Designing an antibody Fv against a sulfurtransferase

The target is a sulfurtransferase from Pseudomonadota: MEIILDKNGHLIDKEAWNLQVANQLAQTDNLKLTKQHEQIILAVRAIFEETGDTPPMRLLIKVLRQQLDDSIDSRYLYRLFPDGPVRLCSKYAGLPKPKHCM

The starting Fv, with its heavy (HC) and light (LC) chains each numbered sequentially: VH: EVQLVESGGGLVQPGGSLRLSCAASGFTKYSPAIHWVRQAPGKGLEWVASIGTLLGTKSYADSVKGRFTISADTSKNTAYLQMNSLRAEDTAVYYCAREETKLINGPLTNKGFAYWGQGTLVTVSS VL: DIQMTQSPSSLSASVGDRVTITCRASQSISSRLAWYQQKPGKAPKLLIYSASSLQSGVPSRFSGSRSGTDFTLTISSLQPEDFATYYCQQYKSQTPPTFGQGTKVEIK

Every structure and effect described here comes from computational prediction, not measurement.

1. What does HC P32A, at a CDR-H1 proline with no steady target contact, do to predicted binding? Nothing notable. Alanine makes no steady contact either, and although LC S30 loses its contacts with target D13 and E15, the starting sequence remains the working design.

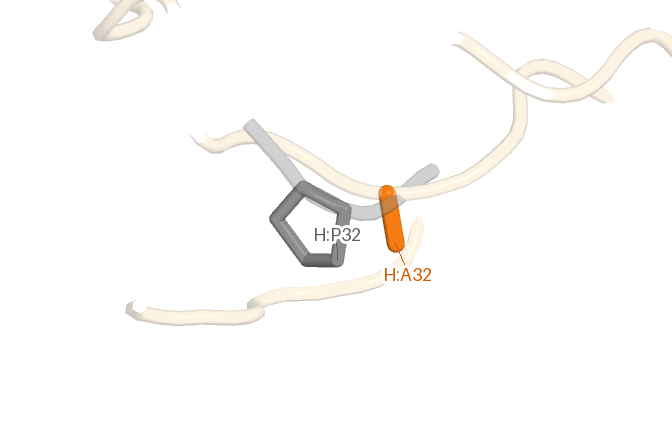
HC P32A has no target residue near enough to draw; close-ups show old side chains in gray, new ones in orange and target residues in blue. Only one of the repeated predictions is pictured each time, with dashes for its possible hydrogen bonds; only those that persist from model to model count as bonds in the text.

2. HC L55 in CDR-H2 lies against target E50 and L59, its backbone hydrogen-bonding to E50, while HC N110 in CDR-H3 grazes target E49. How does a design with HC L55F and HC N110K compare? It is predicted to bind much as the working design does. Phenylalanine adds target I47, T51 and V63, and lysine rests on E49 without a salt bridge. The extra contact brings no net gain, and neither swap is kept.

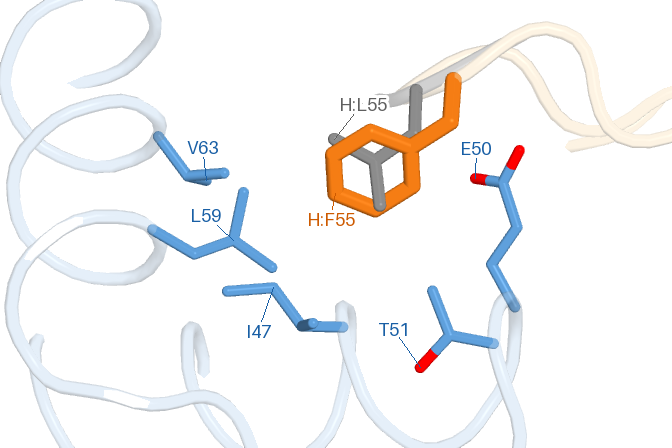
HC L55F with target I47, E50, T51, L59 and V63.

3. What is the predicted effect of HC L55V, which shortens that same leucine beside target E50 and L59? Improvement. Valine retains the old contacts and adds target T51, while HC L108 meets target W17. Phenylalanine also reached T51, so the advantage may instead be that a compact side chain lets the loop seat more easily. This becomes the working design.

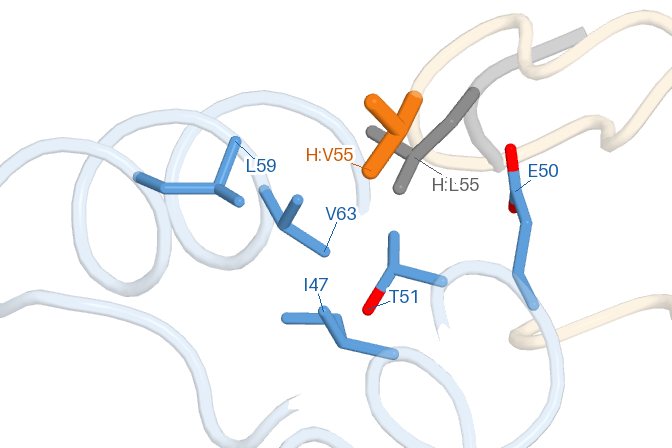
HC L55V with target I47, E50, T51, L59 and V63.

4. HC P107 in CDR-H3 rests on target N18. Would HC P107K be a better or worse design to order? Better; predicted binding improves. Lysine hydrogen-bonds to the backbone of target E15 and W17, and HC G106 forms a backbone-to-backbone bond with target L19. A long side chain ending in an amine can probably reach carbonyl oxygens that proline has no means of bonding to. The swap is carried forward.

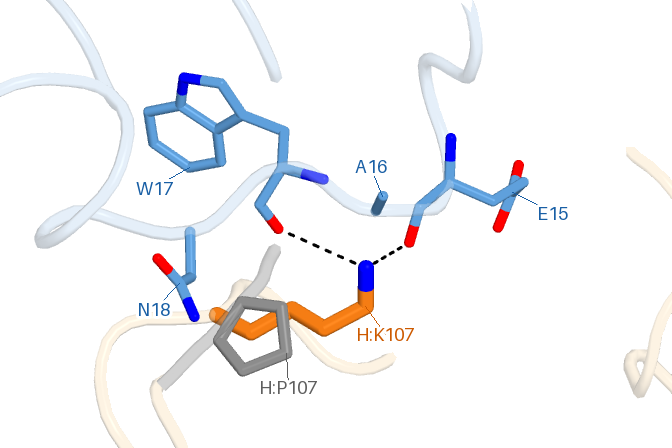
HC P107K with target E15, A16, W17 and N18.

5. HC L108 in CDR-H3 contacts target L42 and A46, and LC Q94 in CDR-L3 hydrogen-bonds to the backbone of target E49 and E50 while touching G52. What do HC L108W and LC Q94K do together? They weaken predicted binding. Tryptophan trades A46 for target W17, and lysine lies against target F48 and G52 without the glutamine's bonds. Either added bulk or lost bonding could be responsible, and both swaps are dropped.

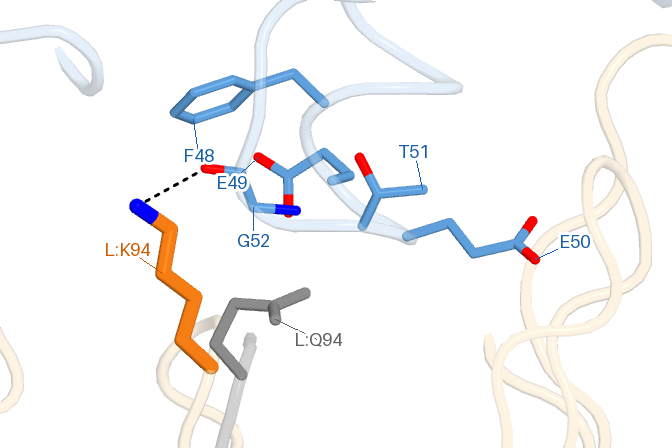
LC Q94K with target F48, E49, E50, T51 and G52.

6. HC P32 now brushes target E50, and HC K102 in CDR-H3 has no steady target contact. How does a design with HC P32A and HC K102L compare with the working design? It is predicted to bind more tightly. Neither new residue gains a contact, but HC Y30 meets target L42, and HC S31 settles against target A46 and E49. The effect seems indirect, perhaps through loop shape. HC P32A was neutral in an earlier background and HC K102L is untested alone, so the credit stays with the pair, which joins the working design.

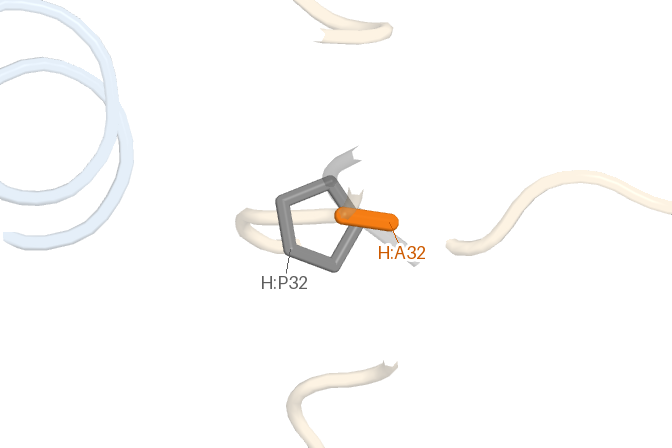
HC P32A, with no target residue close enough to show.

7. HC K107 bonds to the backbone of target E15 and W17 and touches N18. What verdict describes the predicted effect of HC K107P? Decline. Proline loses these contacts and only skims target L42, and the newly gained CDR-H1 contacts go too. The reversal supports the value of lysine's hydrogen bonds, and lysine stays.

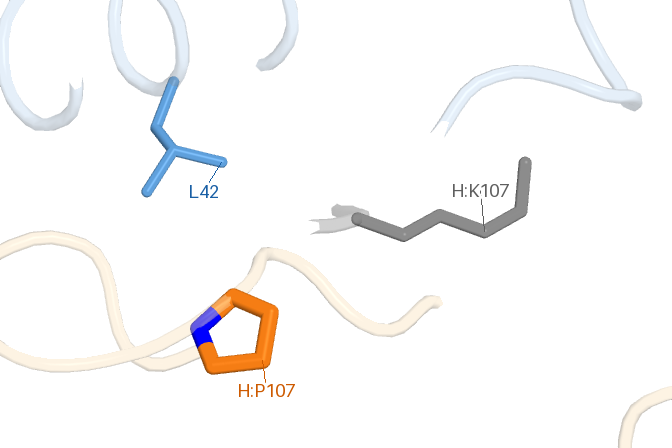
HC K107P with target L42, the old binder laid onto the new pose.

8. HC S31 in CDR-H1 sits against target A46 and E49. Is HC S31T a better or worse design to order? Neither; predicted binding is about the same. Threonine makes no steady contact, while HC L103 picks up target L19. The serine's contacts appear dispensable, but with no gain the swap is not kept.

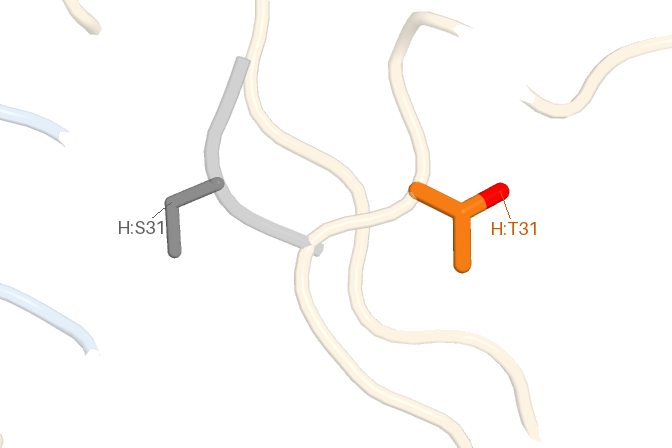
HC S31T, the old binder laid onto the new pose, with no target residue in drawing range.

9. HC L54 in CDR-H2 nestles against target A46, I47 and Q67, with a backbone bond to E50. What does HC L54D do when paired with HC S31T, the swap beside target A46 and E49? Predicted binding weakens sharply, and no reliable bound structure emerges. Since HC S31T alone was tolerated, aspartate is the likely cause: it would put a negative charge on a largely nonpolar patch next to acidic E50. The design is discarded.

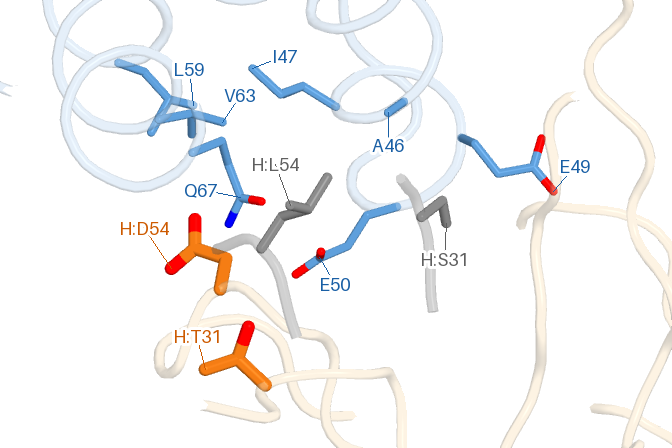
HC L54D and HC S31T laid onto the earlier design's pose, with target A46, I47, E49, E50, L59, V63 and Q67.

10. LC S93 in CDR-L3 hydrogen-bonds to target E49. How does LC S93R compare with the working design? It is predicted to bind about equally well. Arginine forms a salt bridge with E49, but LC Q94 loses its bond to that residue's backbone. The changes may cancel, and serine stays.

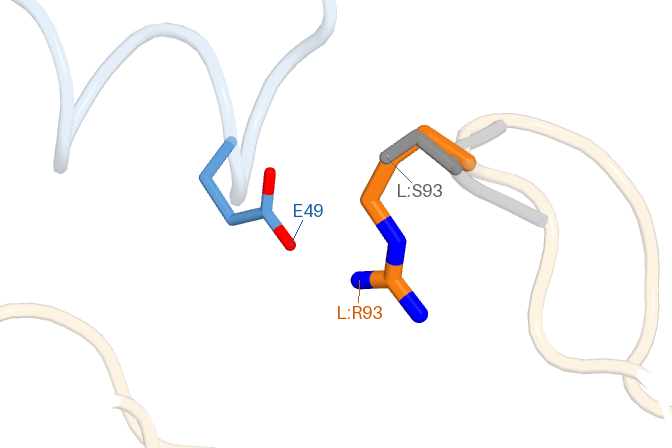
LC S93R with target E49.

11. HC T57 in CDR-H2 lies against target E50 and hydrogen-bonds to it through both backbone and side chain. What effect is predicted for HC T57I? None. Isoleucine lacks the hydroxyl but keeps the backbone bond and the packing, which suggests that those matter more. The working design is unchanged.

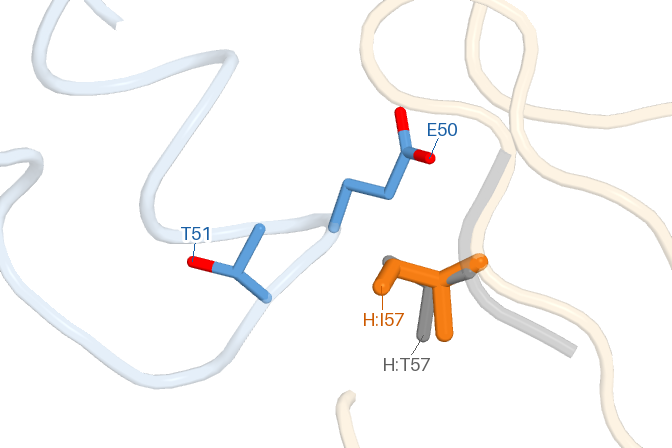
HC T57I with target E50 and T51.

12. HC K29 in CDR-H1 makes only glancing contact with target Q67. Would HC K29R be better or worse to order? Neither, by prediction. Arginine keeps the positive charge and leans on target L68, a contact that seems too peripheral to help. It is not adopted.

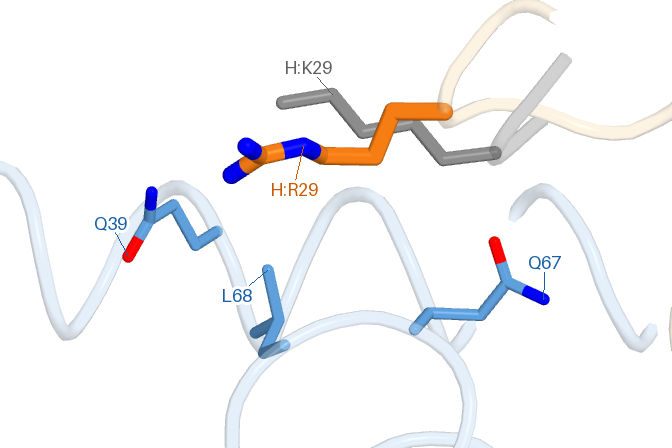
HC K29R with target Q39, Q67 and L68.

13. The backbone of HC G56 in CDR-H2 bonds to target E50, and HC K107 engages target E15, W17 and N18. What do HC G56D and HC K107T do to predicted binding? They weaken it. Aspartate keeps the backbone bond but brings negative charge near E50, while threonine loses lysine's bonds and only brushes W17 and N18. That loss echoes design 7, though either swap could contribute. Neither is kept.

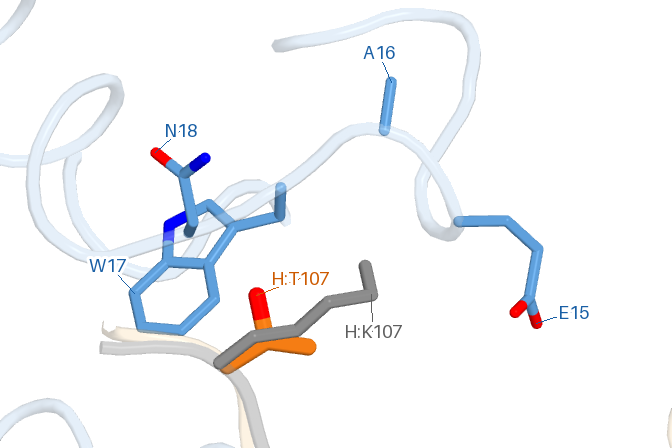
HC K107T with target E15, A16, W17 and N18.

14. HC L108 now rests on target L42 and R45. How does HC L108F compare with the working design? It is predicted to bind more weakly. Phenylalanine touches the same residues, but HC K107 loses its bond to target W17, and LC S93 its bond to target E49. A bulky ring may displace its neighbors, which would also fit the tryptophan in design 5. Leucine stays.

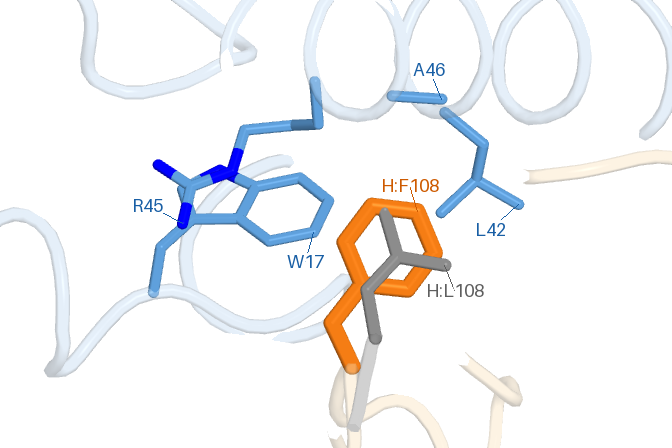
HC L108F with target W17, L42, R45 and A46.

15. HC S31 contacts target A46 and E49, and HC G52 in CDR-H2 is only just in reach of target E50. What verdict describes predicted binding with HC S31D and HC G52M? Collapse. The drop is large, leaving no trustworthy pose to inspect. Aspartate might repel E49, or methionine might crowd the loop around E50, but neither is tested alone. Both are discarded.

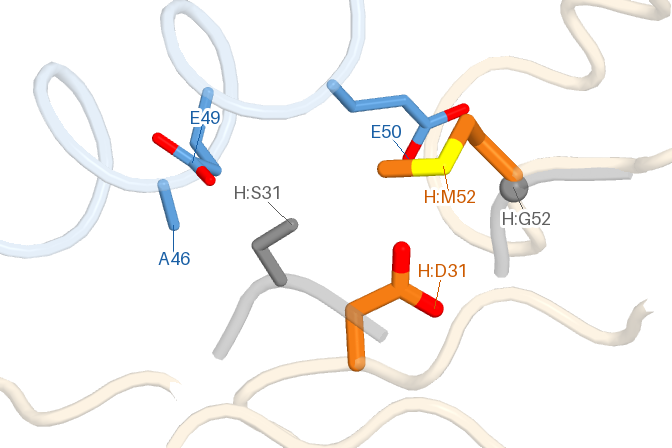
HC S31D and HC G52M laid onto the earlier design's pose, with target A46, E49 and E50.

16. Is LC S93K, which replaces the serine bonded to target E49, better or worse to order? Neither; predicted binding holds steady. Lysine lies against E49 without a hydrogen bond or salt bridge. As with arginine, positive charge here seems to add little, and serine remains.

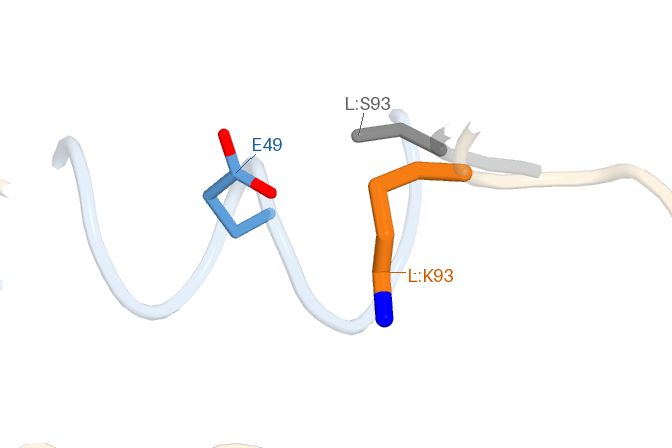
LC S93K with target E49.

17. HC V55 touches target E50, T51 and L59, with a backbone bond to E50. What does HC V55A do to predicted binding? Nothing notable. Alanine keeps the bond and the L59 contact, while HC L54 gains target V63. Small size seems to count for more here than extensive packing. Valine is retained.

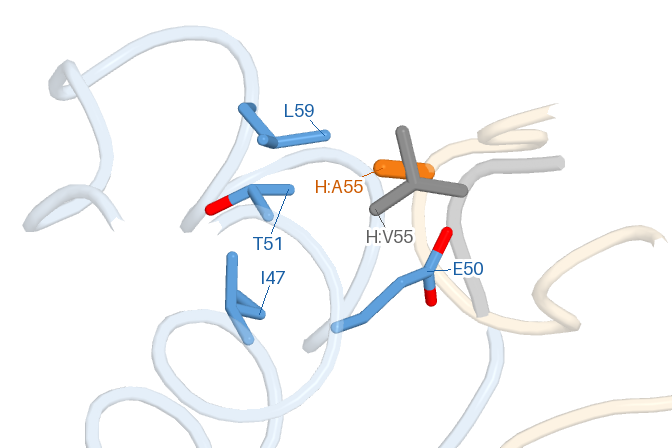
HC V55A with target I47, E50, T51 and L59.

The best design overall is design 6, which carries HC P32A, HC L55V, HC K102L and HC P107K and is predicted, with a confidently modelled interface, to bind far better than the start: VH: EVQLVESGGGLVQPGGSLRLSCAASGFTKYSAAIHWVRQAPGKGLEWVASIGTLVGTKSYADSVKGRFTISADTSKNTAYLQMNSLRAEDTAVYYCAREETLLINGKLTNKGFAYWGQGTLVTVSS VL: DIQMTQSPSSLSASVGDRVTITCRASQSISSRLAWYQQKPGKAPKLLIYSASSLQSGVPSRFSGSRSGTDFTLTISSLQPEDFATYYCQQYKSQTPPTFGQGTKVEIK

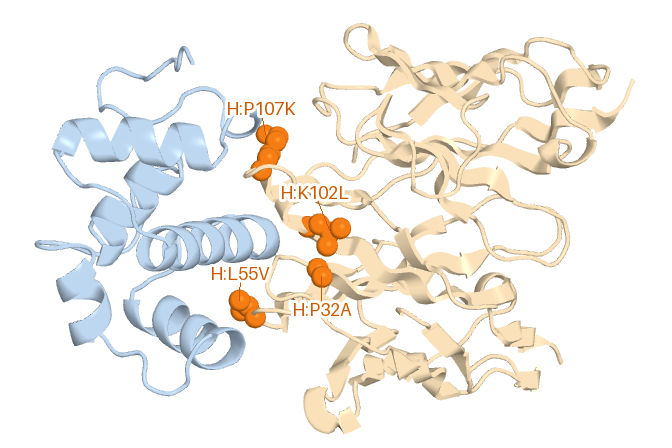
The final complex, with the target in pale blue, the binder in pale orange and side chains that differ from the start as orange spheres.

Against this target, the predictions favor a binder that grips the helix bearing target L42 through E50 and also reaches target E15 through L19. The backbone of HC 54 to 57 bonds to target E50, with a hydrophobic leucine at HC 54 and a small nonpolar residue, valine or alanine, at HC 55. In CDR-H3, they favor lysine at HC 107 to bond to the target backbone, and leucine at HC 108 against target L42 and R45. Alanine at HC 32 and leucine at HC 102 help as a pair, apparently indirectly. LC R32 forms salt bridges with target E15 and E49, and LC Q94 bonds to the backbone of target E49 and E50, though neither is tested alone.

HC 29, HC 57 and LC 93 tolerate the swaps tried, as HC 31 does threonine, without predicted gain. The predictions argue against aromatic bulk at HC 108, giving up the HC 107 lysine, and aspartate at HC 54. Other acidic residues near target E49 and E50, and bulk at HC 52, are also suspect, although that evidence comes only from paired swaps.